Side-chain requirements of a nanobody designed against a Clostridium DUF1259 protein

The starting design was a nanobody (VHH) modelled against a DUF1259 domain-containing protein from Clostridium. It sat with its three complementarity-determining regions (CDRs) and part of its framework across the target's first helix and the following loop and strand, while CDR3 also reached the C-terminal helix.

Target sequence: MCVGFASILGSNILVNQNGVCVVGFIRNLNVEILGRRTRSPLSIGSRFSYENPDRNGRTLNLGEVVLLQNEVNDFVSALRRCGIIVTSINSRWLFDDPRLVYVNFESIDCPLDFARKVAQALRTIRC

Starting design: DVQLVESGGGLVQPGGSLRLSCAASESISSFNPMAWYRQGPGEQRELVAVIFGSGSTEYADSVKGRFTISRDNAKNMVYLLMSNLRPEDTAVYYCNRGEWAPWGQGTQVTVSS

The two are predicted to dock like this:
């Protein structure tokens, strides 16, 4: 299950323990913070998780995707077309260049269905 | 952006071996996973093997012990070594870096009975 979730999302497994699956990938973005190049997952990483299945196999699903400003609206629209609840759209770093925006989202859904819906939304960005 | 080209398929007898190659047009970060999928006639595409940034690997139960995924980051290559091939392994094989990425044309593997 967690391996399939990770593969759909092009992600490494960060946690697969105690009924919690967390996966993440790094976008190939050329970003500076305070004039310094960053490759940290804190800046250019995206992460997704599922946990706590119900009797129908639906899990709590959480996501965070790092985006450039011009990618935000199409990505959010794609998530909303799939019924995924968008919870925040925010900057995180004061002196980033280019400007990074983080979109957080959540759902109750079959975890592989959630992963495919997010993968469909990820097609709106050039990654 | 990054294009992936599969090769190495062909016709092989049951019990035979093949090595598939996946060439990337640009350097792919060694921190991101790579995977092989396959699609048999009338079937949906299925995950066969994945290699994670750590170097750890996972396989579909149907191919465990027979297939080996590997990568050579210096050459921008991913490989699938297939051994002890069976007729049910007949499929078009695709490499991919995530289901959000465009799929290539794949490479046909045919295992004749």
């Amino acid at each position: 299950m967690c391996v399939g979730f990770a593969s759909i999302l092009g992600s490494n497994i960060l946690v697969n323990q105690n009924g919690v699956c967390v996966v993440g990938f790094i976008r190939n973005l050329n970003v500076e913070i305070l004039g310094r190049r960053t490759r940290s997952p804190l800046s250019i990483g995206s992460r997704f998780s599922y946990e706590n299945p119900d009797r129908n196999g639906r899990t709590l699903n959480l996501g965070e995707v790092v985006l450039l400003q011009n990618e935000v609206n199409d990505f959010v629209s794609a998530l909303r077309r799939c019924g995924i609840i968008v919870t925040s759209i925010n900057s995180r770093w004061l002196f980033d260049d280019p400007r990074l925006v983080y979109v957080n989202f959540e759902s109750i859904d079959c975890p592989l269905d959630f992963a495919r819906k997010v993968a469909q939304a990820l097609r709106t960005i050039r990654c | 952006d990054v294009q992936l080209v599969e090769s190495g398929g062909g016709l092989v007898q049951p019990g035979g071996s093949l090595r598939l190659s996946c060439a990337a047009s640009e350097s792919i970060s060694s921190f991101n996973p790579m995977a092989w999928y396959r699609q048999g006639p009338g079937e949906q595409r299925e995950l066969v093997a994945v290699i994670f940034g750590s170097g750890s690997t996972e396989y579909a139960d149907s191919v465990k012990g027979r297939f080996t995924i590997s990568r050579d980051n210096a050459k921008n290559m991913v490989y699938l070594l297939m051994s002890n091939l069976r007729p049910e392994d007949t499929a078009v094989y695709y490499c991919n870096r995530g289901e959000w990425a465009p799929w290539g044309q794949g490479t046909q593997v045919t295992v004749s009975s």

Residues are numbered sequentially along each chain, not by an antibody scheme. In the binder's CDR1, Pro33 lay against target Gly10 and Ser11, and Asn32 hydrogen-bonded to the backbone of target Ile26. The backbones of binder Phe31 and Gly53 both hydrogen-bonded to target Asn12. In CDR2, Phe52 rested on target Asn12 and Ile13, and Glu58 on target Val3, while framework Tyr37 and Leu47 met target Ser7. In CDR3, Glu99 engaged target Ile8 and Arg123, and Trp100 lay among target Leu9, Ala119, Leu122 and Cys127.

All structures and changes in binding described here were computed, not measured.

1. The Gly98Arg mutant looked, in prediction, like a far worse binder than the starting design. Gly98, in CDR3, only grazed target Ser7, Ile8 and Gly10, and with arginine there the binder could not be placed reliably. A long, charged side chain probably had no room so close to the target.

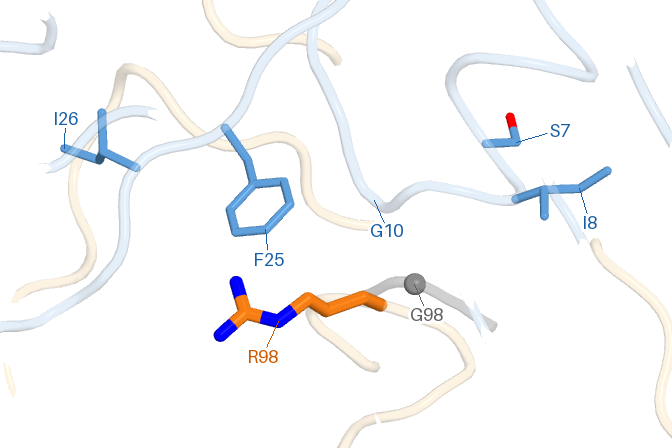
Binder edit Gly98Arg, with the old side chain in gray, the new one in orange, and target Ser7, Ile8, Gly10, Phe25 and Ile26 in blue. Each close-up shows one of several predicted models, with close polar atoms joined by dashes; the description keeps to bonds found in a majority of the models.

2. Pro33Tyr was predicted to make the binder much looser than the starting design. The proline had fitted against the target loop at Gly10 and Ser11, whereas the mutant had no well-defined binding mode. Tyrosine may have been too large for this contact, and it also gave up proline's restraint on the CDR1 backbone.

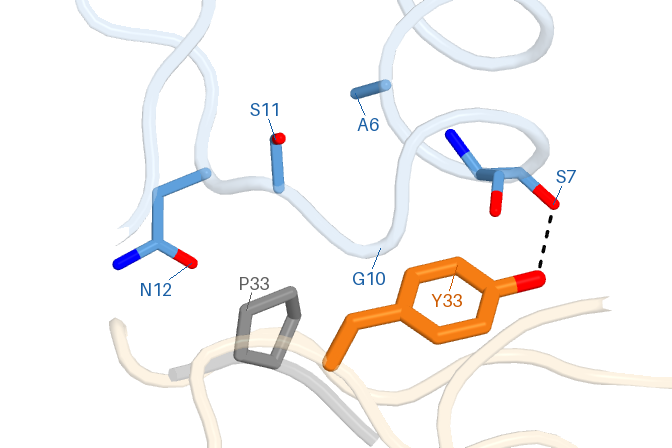
Binder edit Pro33Tyr beside target Ala6, Ser7, Gly10, Ser11 and Asn12.

3. When Asn32Thr was introduced into the starting design, predicted binding improved, and this mutant became the best design so far. The hydrogen bond to target Ile26 disappeared, and threonine made no lasting contact of its own. Elsewhere, binder Pro33 gained packing on target Asn12 and binder Phe52 on target Ala6, while binder Trp100 lost its packing on target Leu9. The benefit therefore seemed indirect, perhaps because the β-branched threonine changed how CDR1 settled.

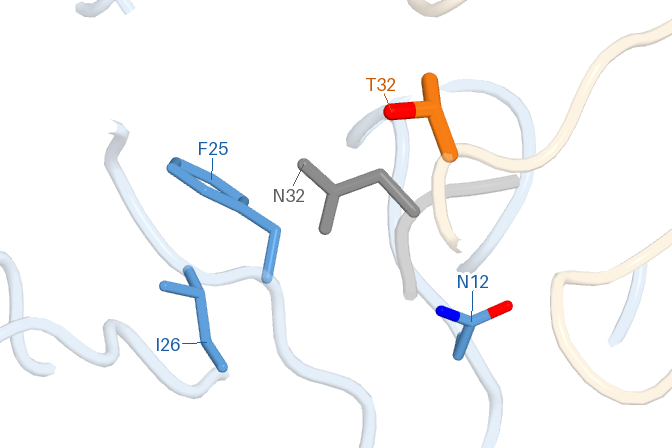
Binder edit Asn32Thr beside target Asn12, Phe25 and Ile26.

4. The Phe52Leu mutant was modelled as a far worse binder than the best design so far. Phenylalanine in CDR2 had covered target Ala6, Asn12 and Ile13, but leucine reached only Ile13. Binder Val50 picked up target Val3, and a salt bridge between binder Asp1 and target Arg126 was lost. A smaller, branched side chain apparently could not span helix and strand as the flat ring had.

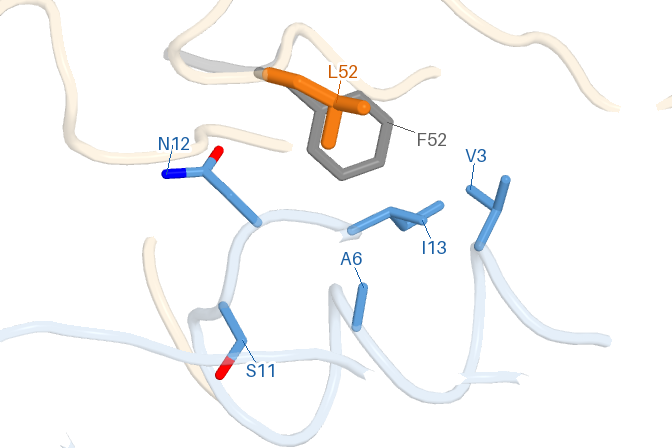
Binder edit Phe52Leu among target Val3, Ala6, Ser11, Asn12 and Ile13.

5. Arg97Gln was expected to loosen binding relative to the best design so far. Arg97, in CDR3, had lain near the like charge of target Arg126, and the neutral glutamine merely brushed target Gly10. Removing a repulsion should have helped, so the contacts did not explain this result.

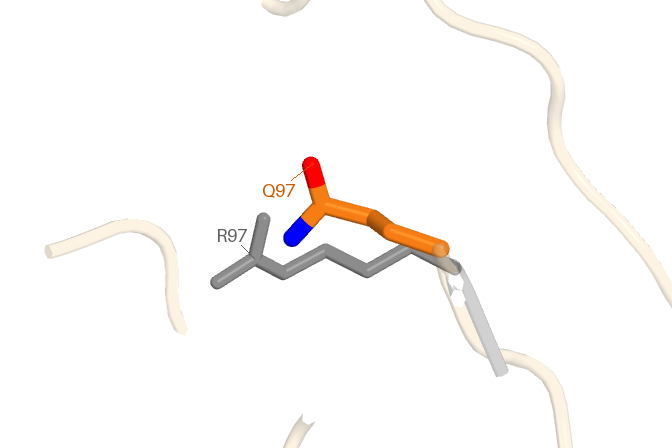
Binder edit Arg97Gln, with no target residue near enough to be drawn.

6. With Gly98Asp in the best design so far, computed binding declined steeply. Glycine's light contact with target Ser7, Ile8 and Gly10 gave way to an uncertain placement of the binder. Since both charges had now fared badly here, bulk or backbone geometry seemed a likelier cause than the sign of the charge.

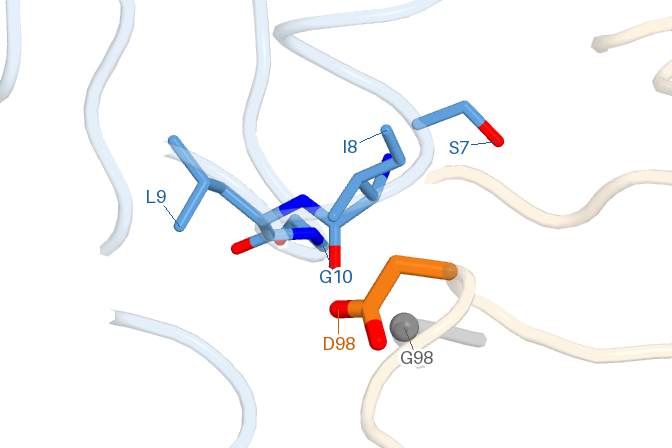
Binder edit Gly98Asp, laid onto the earlier design's pose, beside target Ser7, Ile8, Leu9 and Gly10.

7. The Phe52Met mutant appeared in the model to be a worse binder than the best design so far. Like leucine, methionine kept target Ile13 but lost Ala6 and Asn12, while binder Val50 gained target Val3. Hydrophobicity alone did not seem to replace the aromatic ring.

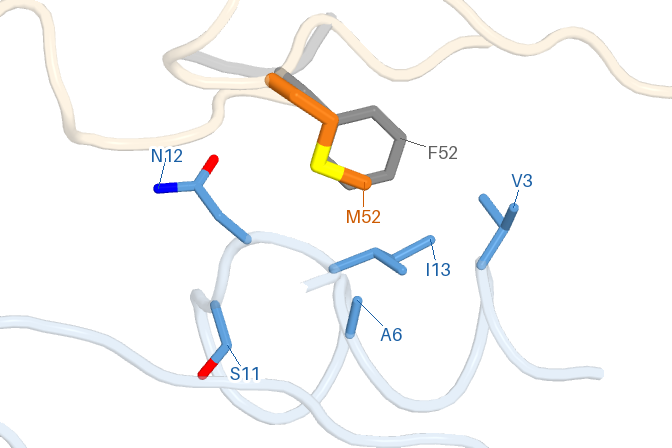
Binder edit Phe52Met among target Val3, Ala6, Ser11, Asn12 and Ile13.

8. Phe52Trp gave much looser predicted binding than the best design so far. Where phenylalanine had lain on target Ala6, Asn12 and Ile13, tryptophan yielded no convincing complex. With both a larger ring and two non-aromatic chains disfavored, the site appeared to select for phenylalanine's size and shape.

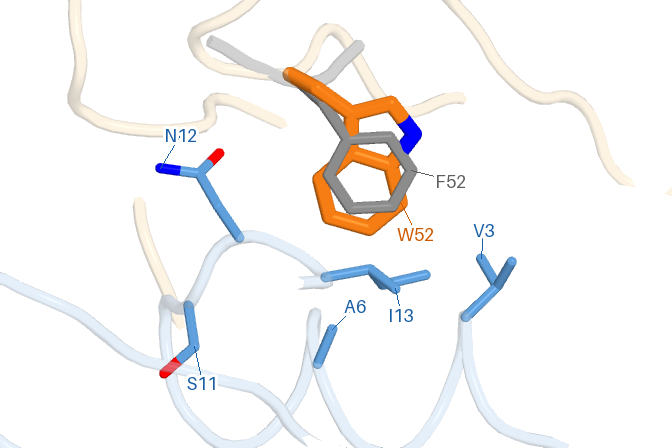
Binder edit Phe52Trp among target Val3, Ala6, Ser11, Asn12 and Ile13.

9. When Trp100Tyr was introduced into the best design so far, predicted binding held about steady, and the edit was not kept. Tyrosine retained this CDR3 position's packing on target Ala119, Leu122 and Cys127 and added Leu9 and Gly10. In this setting the smaller aromatic ring seemed an adequate substitute, though its extra contacts brought no clear gain.

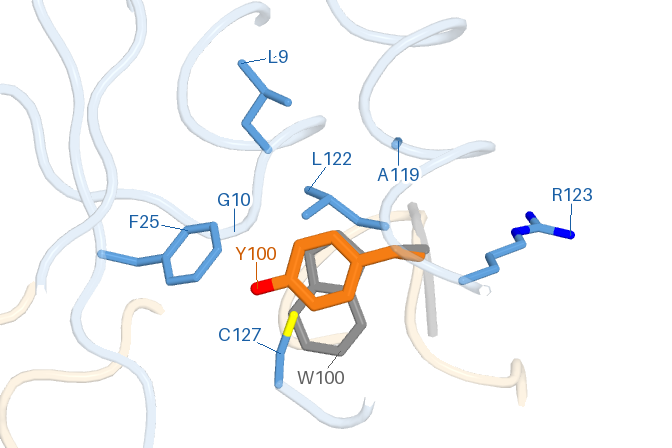
Binder edit Trp100Tyr among target Leu9, Gly10, Phe25, Ala119, Leu122, Arg123 and Cys127.

10. The Gly53His mutant looked, by computation, like a far worse binder than the best design so far. The glycine backbone in CDR2 had hydrogen-bonded to target Asn12, and histidine left the binder without a dependable position. The ring may have crowded that asparagine or disturbed a turn that needed glycine's flexibility.

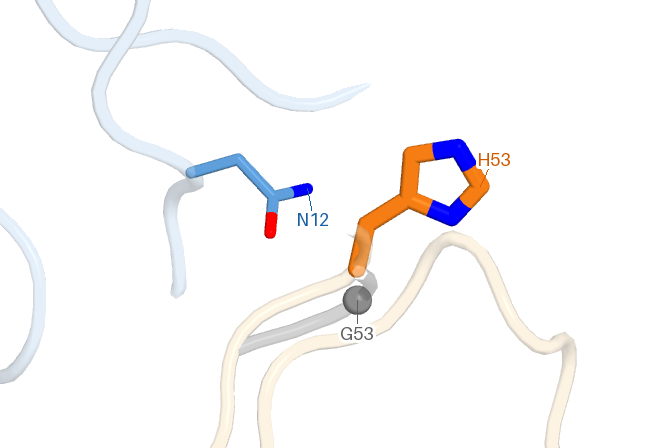
Binder edit Gly53His beside target Asn12.

11. Gly98Ser was predicted to make the binder far looser than the best design so far. Serine kept the faint contacts with target Ser7, Ile8 and Gly10 and also grazed Leu9, on which binder Trp100 packed again. These small changes did not account for the large loss, which suggested that even a short side chain strained the local fit.

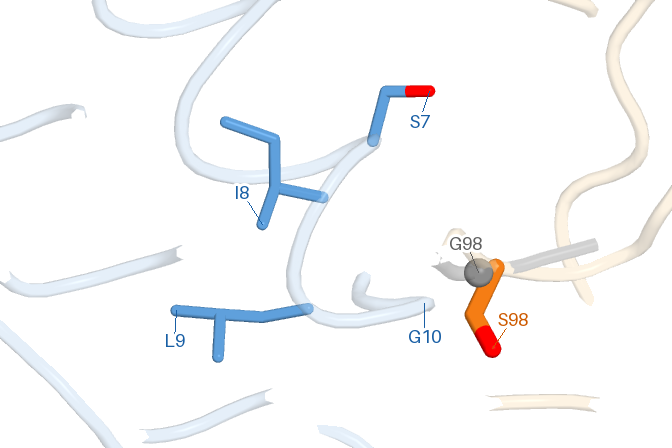
Binder edit Gly98Ser beside target Ser7, Ile8, Leu9 and Gly10.

12. On adding Glu26Met to the best design so far, modelled binding stayed much the same, and the edit was not carried forward. Neither side chain at this CDR1 position touched the target consistently, which probably explained the tolerance. Binder Trp100 gained packing on target Leu9, Gly10 and Phe25 without evident benefit.

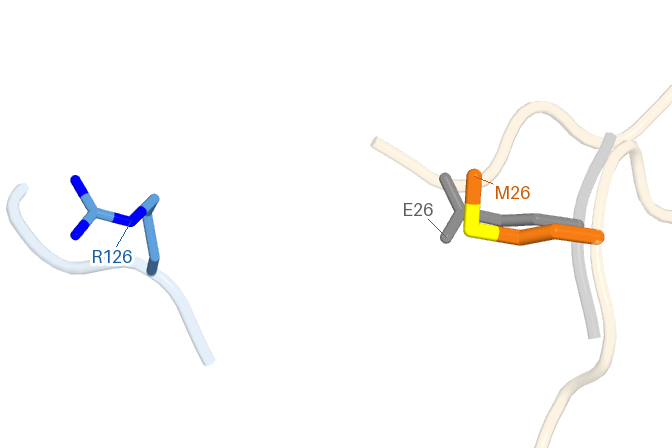
Binder edit Glu26Met, shown with target Arg126.

13. The Gly53Tyr mutant emerged as a far worse predicted binder than the best design so far. The arrangement in which the glycine backbone bonded to target Asn12 was replaced by no credible alternative. As with histidine, a ring seemed incompatible with this close approach.

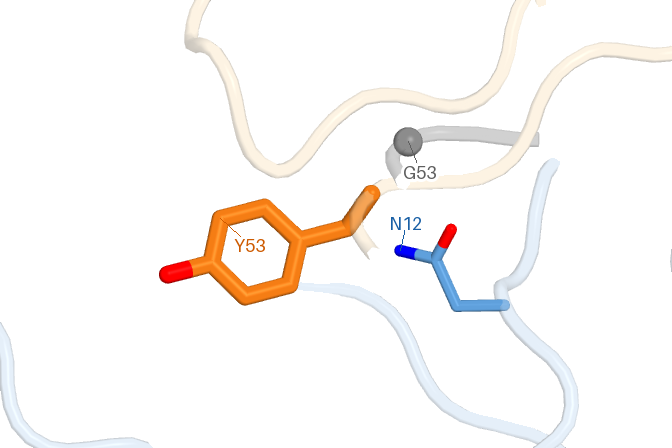
Binder edit Gly53Tyr beside target Asn12.

14. Glu99Phe was predicted to make the binder far tighter, and the mutant, which also carried Asn32Thr, became the best design so far. Like glutamate, phenylalanine at this CDR3 position packed on target Ile8, and its backbone hydrogen-bonded to the Ile8 backbone and to target Arg123. The glutamate's salt bridge to target Arg116 was lost, as was that between binder Asp1 and target Arg126, while binder Val50 gained target Val3. The contacts alone did not explain so large a gain, but a nonpolar ring plausibly covered target Ile8 better than a carboxylate, which is costly to remove from water.

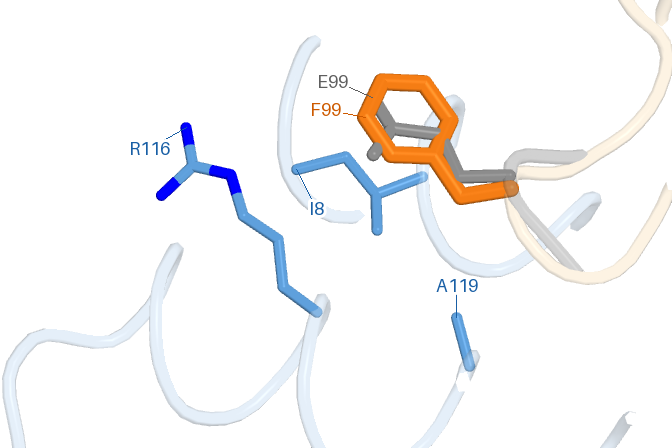
Binder edit Glu99Phe beside target Ile8, Arg116 and Ala119.

15. When Pro33Phe was introduced into the best design so far, predicted binding fell sharply. Proline had nestled against target Gly10, Ser11 and Asn12, but the mutant found no settled orientation. Its resemblance to the tyrosine result pointed to ring bulk or the loss of proline, rather than the hydroxyl group.

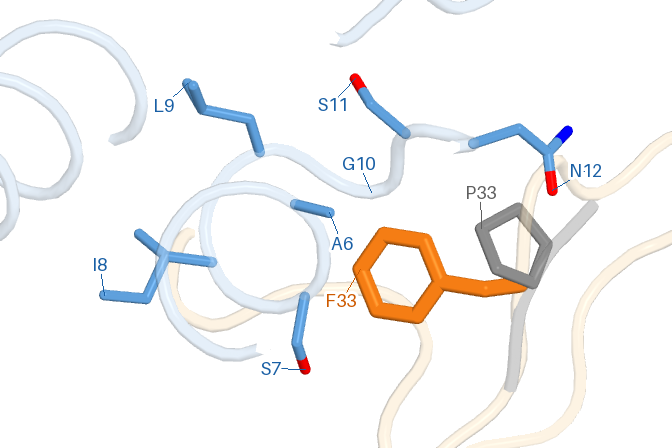
Binder edit Pro33Phe, laid onto the earlier design's pose, with target Ala6 through Asn12.

16. The Gly98Asn mutant was computed to be a far worse binder than the best design so far. Asparagine skimmed target Ser7, Ile8 and Gly10 as glycine had, but binder Phe99 lost its backbone hydrogen bond to target Arg123, and binder Trp100 lost target Cys127. The added side chain may have shifted its CDR3 neighbors away from the target's C-terminal end.

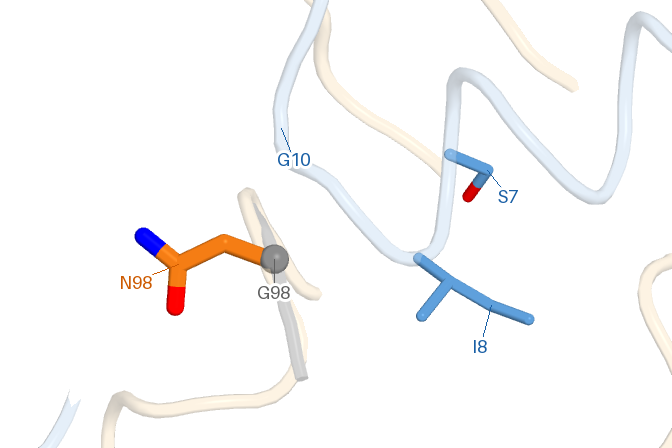
Binder edit Gly98Asn beside target Ser7, Ile8 and Gly10.

17. Trp100Tyr, now made alongside Phe99, was expected to leave the binder far looser than the best design so far. Tryptophan had been lodged among target Leu9, Gly10, Phe25, Leu122, Arg123 and Cys127, and with tyrosine no trustworthy complex emerged. The same edit had been neutral beside binder Glu99, so Phe99 may have seated CDR3 in a way that depended on the larger indole ring.

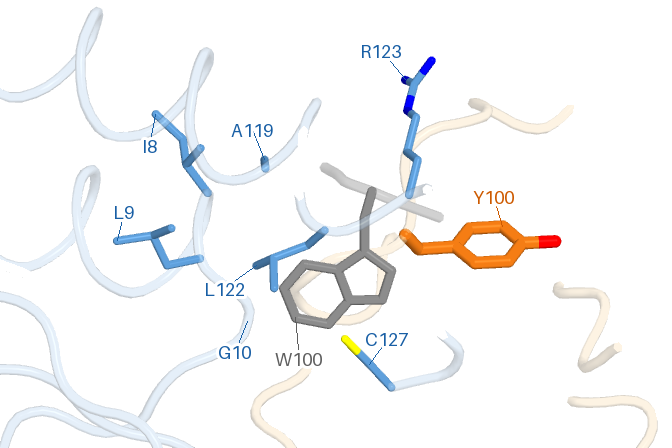
Binder edit Trp100Tyr, laid onto the earlier design's pose, among target Ile8, Leu9, Gly10, Ala119, Leu122, Arg123 and Cys127.

18. With Gly98Leu in the best design so far, modelled binding declined greatly. Glycine had lain lightly on target Ser7, Ile8 and Gly10, whereas leucine left the binding geometry unresolved. A hydrophobic residue thus joined the polar and charged ones, implying a need for glycine's small size or backbone freedom.

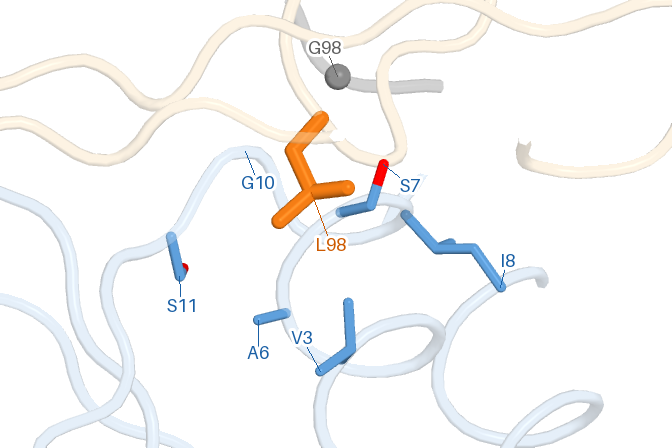
Binder edit Gly98Leu, laid onto the earlier design's pose, beside target Val3, Ala6, Ser7, Ile8, Gly10 and Ser11.

The best design overall carried Asn32Thr and Glu99Phe. It was predicted to bind far better than the starting design, and its interface was modelled with confidence.

Final design: DVQLVESGGGLVQPGGSLRLSCAASESISSFTPMAWYRQGPGEQRELVAVIFGSGSTEYADSVKGRFTISRDNAKNMVYLLMSNLRPEDTAVYYCNRGFWAPWGQGTQVTVSS

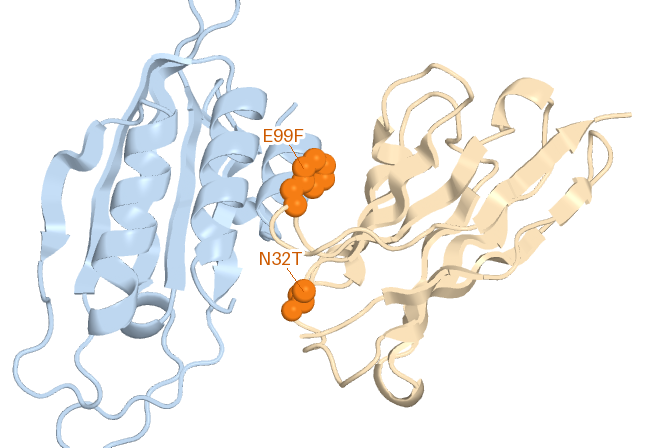
The final complex, with the target in pale blue, the binder in pale orange, and the edited binder side chains Thr32 and Phe99 as orange spheres.

Taken together, the predictions favored a binder with large aromatic side chains in CDR3: Phe99 on target Ile8 and, beside it, Trp100 between target Leu9, Phe25 and the C-terminal helix. They also favored phenylalanine at binder position 52, over target Asn12 and Ile13, and a compact proline at position 33, against the target loop. Threonine was preferred to asparagine at binder position 32, and arginine to glutamine at 97, though neither preference traced to a direct contact. Binder Phe31, Tyr37, Leu47, Val50 and Glu58 completed the interface at target Asn12, Ser7 and Val3, but were never varied. The predictions argued against adding side chains at binder Gly98 or Gly53, placing aromatic rings at position 33, changing the size or shape of Phe52, and shrinking Trp100 to tyrosine once Phe99 was present.